# Side-chain swaps in a minibinder against a DUF2808 protein

The target is a DUF2808 domain-containing protein from Synechococcus elongatus.

Target sequence: MALFSRLAPLAGVLCFGWPSLAIAQTAPQCVPLKAVGSEGSIVSKRVSPNTVFFVRDNWNTDFFVPPDSRYSQFLVSLTSKTVGSGTRDSAGQELYTIRAYLKYDESNTDKLFDQSIELPQGIPFDIQLFSRPYESPYQVNVVVGGERAIGSDYSLTVFGCN

Starting minibinder: MTEEERREARAIARKGLRELRRAARESRGPVIVYVPLPDEVVAFAVDTRLPELAEEAIRRVEEKMKEL

Every structure and binding outcome described here comes from computation rather than experiment.

## p.Ala43His

The predicted interaction between the target and the p.Ala43His variant suffers badly. Ala43, on the binder's second strand, rests against target Phe125 and Ile127 while its backbone hydrogen-bonds to Asp126 and Gln128. With histidine, the binder cannot be placed reliably, perhaps because the ring is too bulky to let the strands pair. Alanine stays.

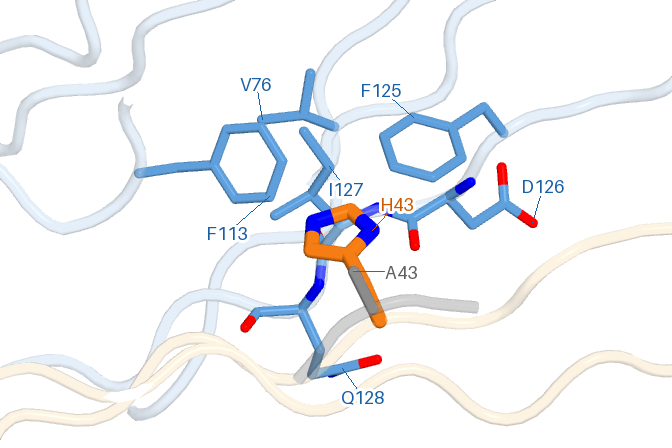
The p.Ala43His variant laid onto the earlier design's pose, with the old side chain gray, the new one orange, and target residues including Phe125 and Ile127 blue. Each close-up shows one of several predicted models, with close polar atoms joined by dashes; some don't hold up in repeat predictions, and the text doesn't count them.

## p.Val41Gly

What p.Val41Gly does to predicted binding is weaken it sharply. Binder Val41 lies against target Phe125 and pairs its backbone with Pro124 and Asp126. The glycine variant yields no trustworthy complex. Glycine offers nothing to pack with and makes the backbone more flexible, either of which could undermine the pairing, so the swap is dropped.

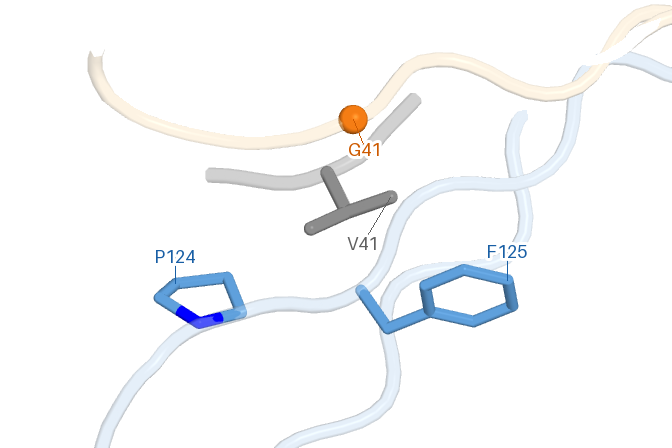
The p.Val41Gly swap beside target Pro124 and Phe125.

## p.Pro30Val

The modeled complex suggests that p.Pro30Val greatly tightens binding relative to the starting design. Pro30, on the binder's first strand, only grazes target Lys111, whereas valine settles against Leu112. The gain may come from that nonpolar contact, from removing a proline poorly suited to a strand, or from both. This becomes the best design so far.

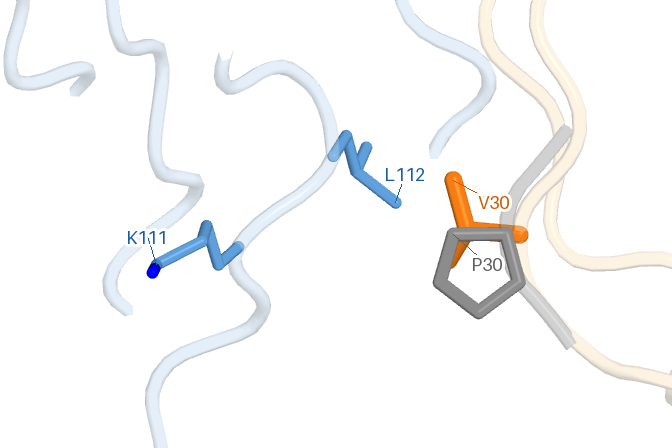
The p.Pro30Val swap with target Lys111 and Leu112.

## p.Ala45Leu

Once p.Ala45Leu is in the sequence, affinity is expected to be much lower. Binder Ala45 touches target Leu112 and makes backbone hydrogen bonds with Gln128 and Phe130. Leucine leaves the binding arrangement uncertain, plausibly because there is little room beside the paired backbones. Alanine is kept.

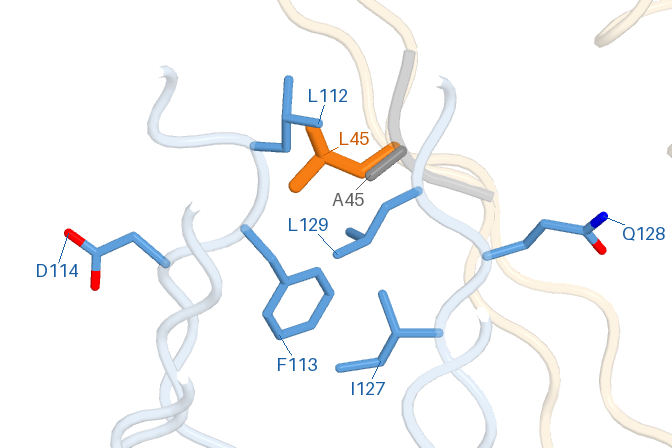
The p.Ala45Leu variant laid onto the earlier design's pose, near target Leu112, Phe113, Ile127 and Leu129.

## p.Ile32Met

With p.Ile32Met, the modeled interaction suffers heavily. Old and new side chains alike reach from the binder's first strand to target Phe113 and Gln115, so the contacts do not explain the loss. Isoleucine, which stays, branches at its beta carbon and may support the strand better than flexible methionine does.

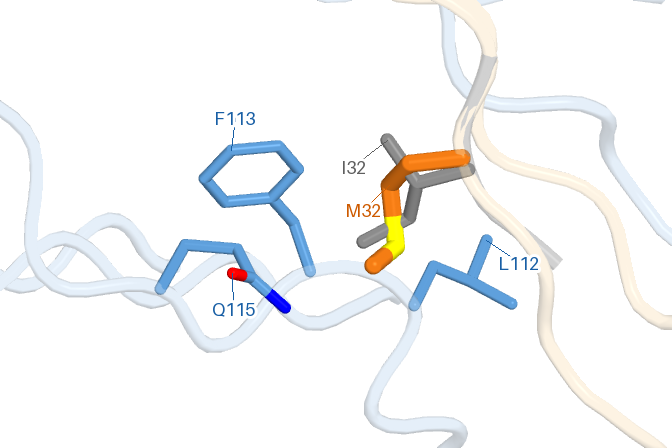
The p.Ile32Met swap near target Leu112, Phe113 and Gln115.

## p.Val41Ile

The predicted effect of p.Val41Ile is to strengthen binding. Isoleucine preserves the backbone bonds to target Pro124 and Asp126 and the contact with Phe125, and it also reaches Pro120. The added nonpolar surface probably helps, even though binder Glu40 slips away from target Pro124. Ile41 joins Val30 in the best design so far.

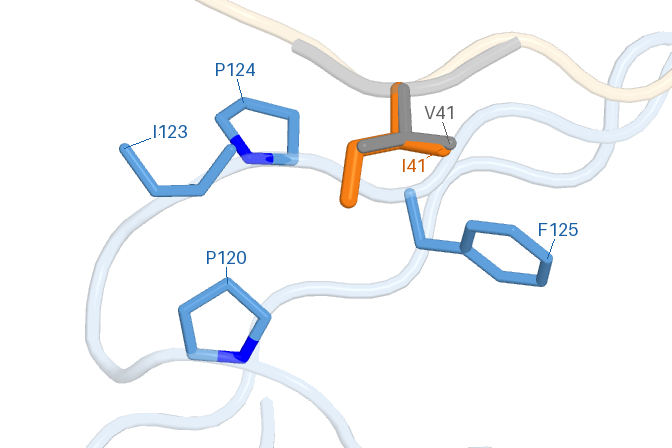
The p.Val41Ile swap among target Pro120, Ile123, Pro124 and Phe125.

## p.Ile41Thr

Modeling suggests that p.Ile41Thr loosens binding compared with the best design so far. Threonine retains the backbone pairing and still meets target Phe125, but no longer reaches Pro120. A smaller side chain bearing a hydroxyl seems a poorer match for this nonpolar patch, and Ile41 remains.

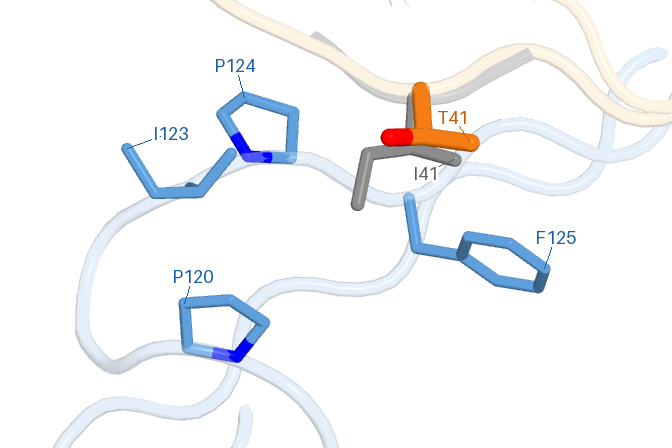
The p.Ile41Thr swap with target Pro120, Ile123, Pro124 and Phe125.

## p.Val46Phe

With p.Val46Phe in place, computed affinity is far lower. Either residue touches target Phe130, but with the new ring present, binder Leu53 and Glu56 lose their hold on it. Binder Ala43 also leaves target Ile127, and binder Asp47 approaches the similarly charged target Asp110.

The ring appears to disturb the wider interface, at a cost that a new contact between binder Glu52 and target Pro133 does not repay. Val46 stays.

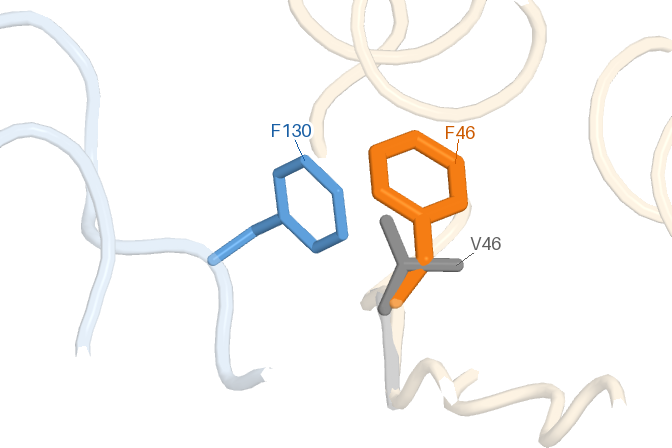
The p.Val46Phe swap beside target Phe130.

## p.Arg60Ala

The predicted interaction is essentially unaffected by p.Arg60Ala. Arg60, on the binder's second helix, leans on target Phe130, which alanine hardly reaches. Binder Glu56 gains a hydrogen bond to target Gln73, possibly making up the difference. The swap is not carried forward.

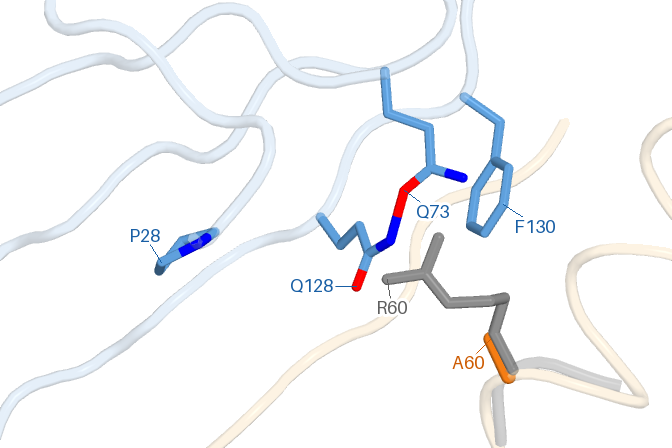
The p.Arg60Ala swap near target Gln73, Gln128 and Phe130.

## p.Ile32Thr

What p.Ile32Thr does to modeled binding is leave it about as it is. Threonine keeps the contact with target Phe113 and gives up Gln115. Unlike methionine, it shares isoleucine's beta branch, which suggests that shape near the backbone matters more here than reach. The design retains Ile32.

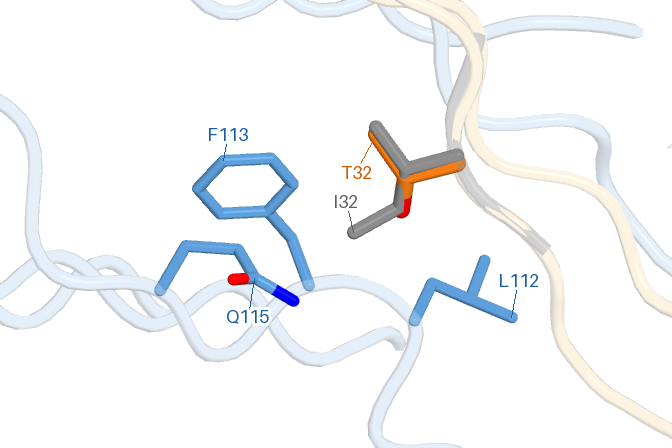
The p.Ile32Thr swap with target Leu112, Phe113 and Gln115.

## p.Glu56Gln

The modeled complex suggests that p.Glu56Gln does not appreciably change binding. Glutamate and glutamine are similar in shape, and each extends from the binder's second helix to target Phe130. The negative charge therefore seems to matter little. Glu56 is left in place.

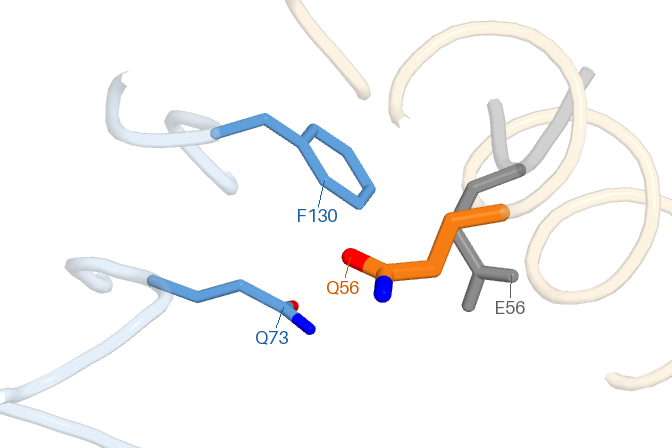
The p.Glu56Gln swap beside target Gln73 and Phe130.

## p.Val42Phe

Once p.Val42Phe is in the sequence, expected affinity is about the same. Binder Val42 only brushes target Asp126, while phenylalanine lies across Leu75, Asp126 and Gln128. Binder Glu40 also regains target Pro124. Why the extra contact brings no clear benefit is not evident, and valine stays.

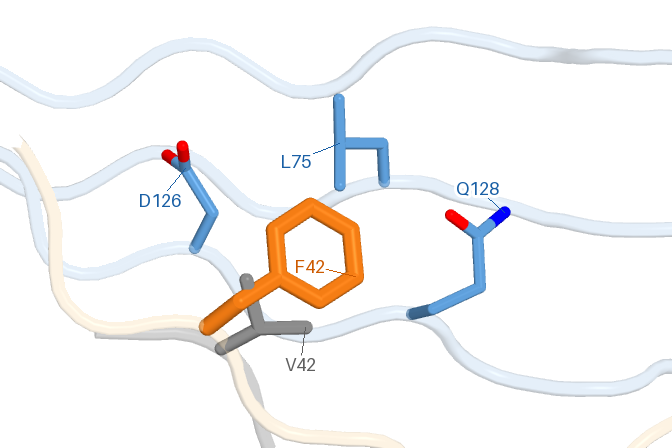
The p.Val42Phe swap near target Leu75, Asp126 and Gln128.

## p.Glu40Arg

The computed interaction benefits from p.Glu40Arg. Binder Glu40 holds a negative charge close to target Asp126, whereas arginine forms a salt bridge with that residue and rests on Pro124. Turning repulsion into attraction is the likely reason, and it appears to outweigh the lost contact between binder Ala43 and target Ile127. Arg40 enters the best design so far, alongside Val30 and Ile41.

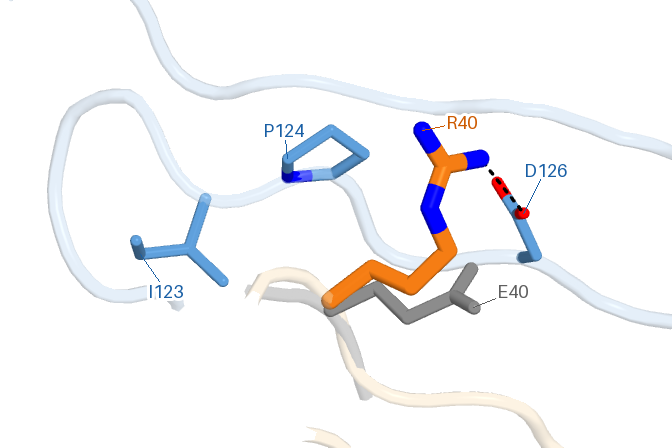
The p.Glu40Arg swap with target Ile123, Pro124 and Asp126.

## p.Ala45Ile

The predicted effect of p.Ala45Ile is to weaken binding. Isoleucine reaches beyond target Leu112 to Phe113, Ile127 and Leu129, and binder Val42 now meets target Asp126. However, the backbone bond to target Phe130 disappears, binder Val46 loses that same residue, and binder Val30 parts from target Leu112.

As may happen with leucine, the added bulk seems to pry the strands apart. Ala45 is retained.

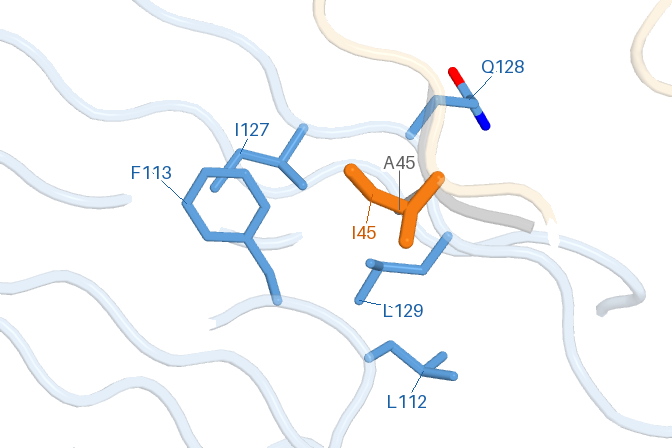
The p.Ala45Ile swap among target Leu112, Phe113, Ile127 and Leu129.

## p.Ile41Phe

Modeling indicates that p.Ile41Phe binds about as tightly as the best design so far. In this background, either residue contacts target Phe125 and pairs with the backbone of Pro124 and Asp126. The position evidently has room for a larger nonpolar group but gains nothing clear from it, so Ile41 stays.

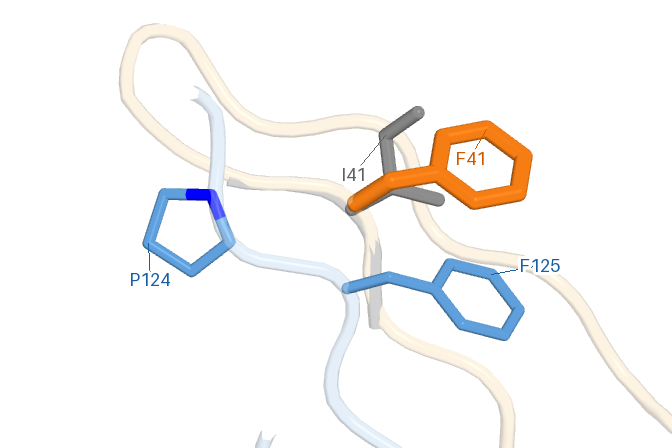
The p.Ile41Phe swap beside target Pro124 and Phe125.

## p.Val30Gln

With p.Val30Gln in place, predicted affinity is practically unchanged. Glutamine meets target Leu112 as valine does, although binder Ala45 loses touch with that leucine. The earlier gain here may thus reflect replacing proline and reaching Leu112 more than anything peculiar to valine. Val30 is kept.

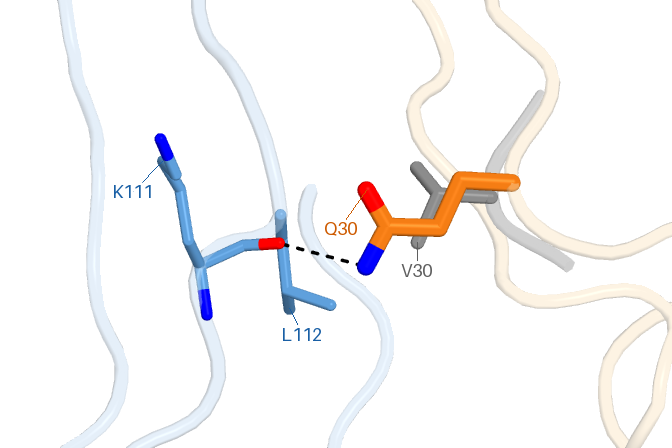
The p.Val30Gln swap near target Lys111 and Leu112.

## p.Val46Leu

The modeled interaction between the target and the p.Val46Leu variant is largely unaffected. Leucine maintains the contact with target Phe130, while binder Ala43 and Leu50 pick up target Ile127 and Arg132, respectively. Unlike phenylalanine, it seems to fit without pushing the binder's helix off Phe130. The swap is not adopted.

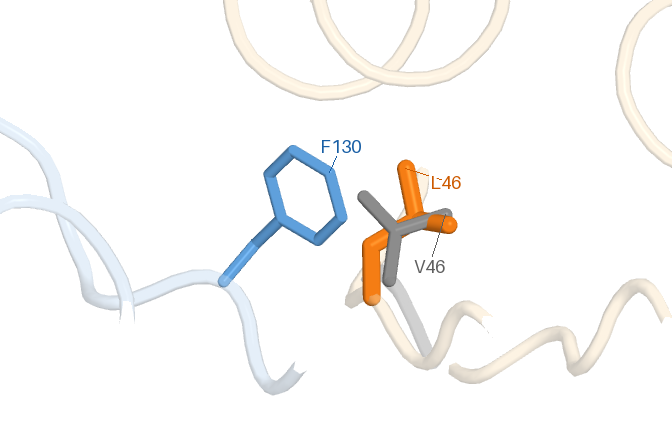
The p.Val46Leu swap with target Phe130.

## p.Phe44Asn

What p.Phe44Asn does to computed binding is weaken it. Binder Phe44 lies against target Gln128 and Phe130, which the shorter, polar asparagine scarcely contacts. The broad aromatic face probably supplies useful packing, and phenylalanine remains.

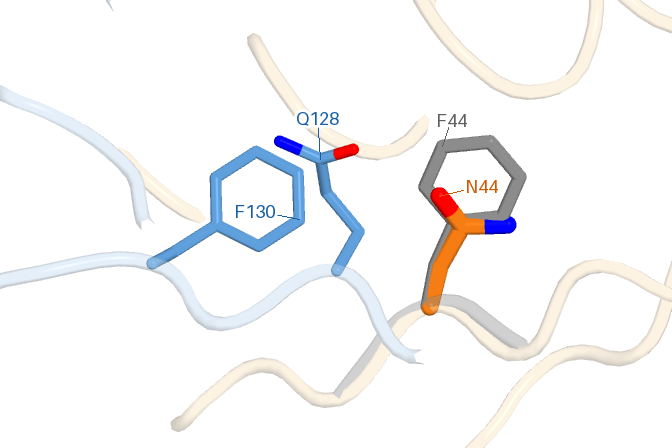
The p.Phe44Asn swap beside target Gln128 and Phe130.

## p.Ala43Leu

The modeled complex suggests that p.Ala43Leu loosens binding. Leucine keeps alanine's backbone bonds and its contact with target Phe125, and adds Phe113 and Ile127. In exchange, binder Tyr34 loses target Phe125 and binder Ala45 loses target Leu112. Together with the histidine result, this points to a tight space where bulk disturbs the neighbors. Ala43 stays.

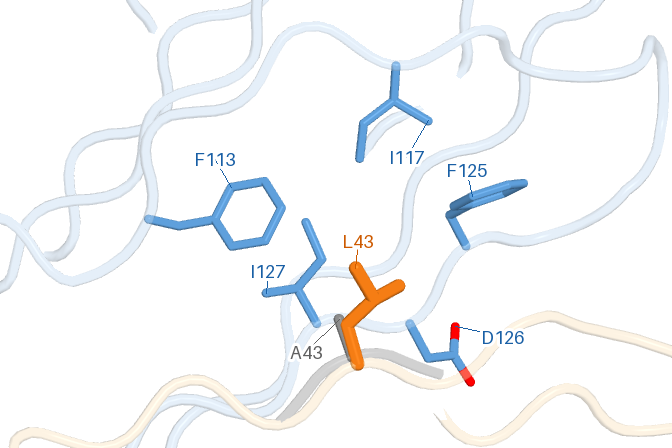
The p.Ala43Leu swap among target Phe113, Ile117, Phe125 and Ile127.

## The best design overall

The top-ranked design carries p.Pro30Val/p.Glu40Arg/p.Val41Ile. It is predicted to bind far better than the start, with a confidently modeled interface.

Final sequence: MTEEERREARAIARKGLRELRRAARESRGVVIVYVPLPDRIVAFAVDTRLPELAEEAIRRVEEKMKEL

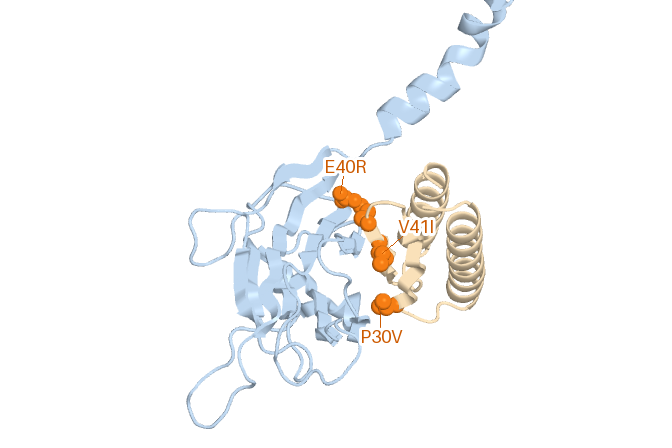
The whole final complex, with the target pale blue, the binder pale orange and the side chains that differ from the start as orange spheres.

## What this target wants from a binder

The predictions favor a binder whose second strand pairs, through residues 41, 43 and 45, with the target backbone from Pro124 to Phe130. Alanine is preferred at binder positions 43 and 45, where every larger residue tried fares worse, even when it touches more of the target. Position 41 calls for a substantial nonpolar side chain against target Phe125, such as isoleucine or phenylalanine, in preference to glycine or threonine. Next door, arginine at 40 suits target Asp126 better than glutamate does.

On the binder's first strand, the models favor valine or glutamine over proline at 30, facing target Leu112. At 32, facing target Phe113, they prefer beta-branched isoleucine or threonine to methionine. Binder Tyr34 also contacts target Phe125, though no swap tests it.

Around target Phe130, predicted binding is best served by keeping the binder's aromatic ring at 44 and using valine or leucine at 46, where phenylalanine should be avoided. The binder's second helix completes this patch with the untested Leu53 and Ala57, along with Glu56 and Arg60. Those last positions, like 42 on the strand, tolerate the swaps tried without a clear predicted gain.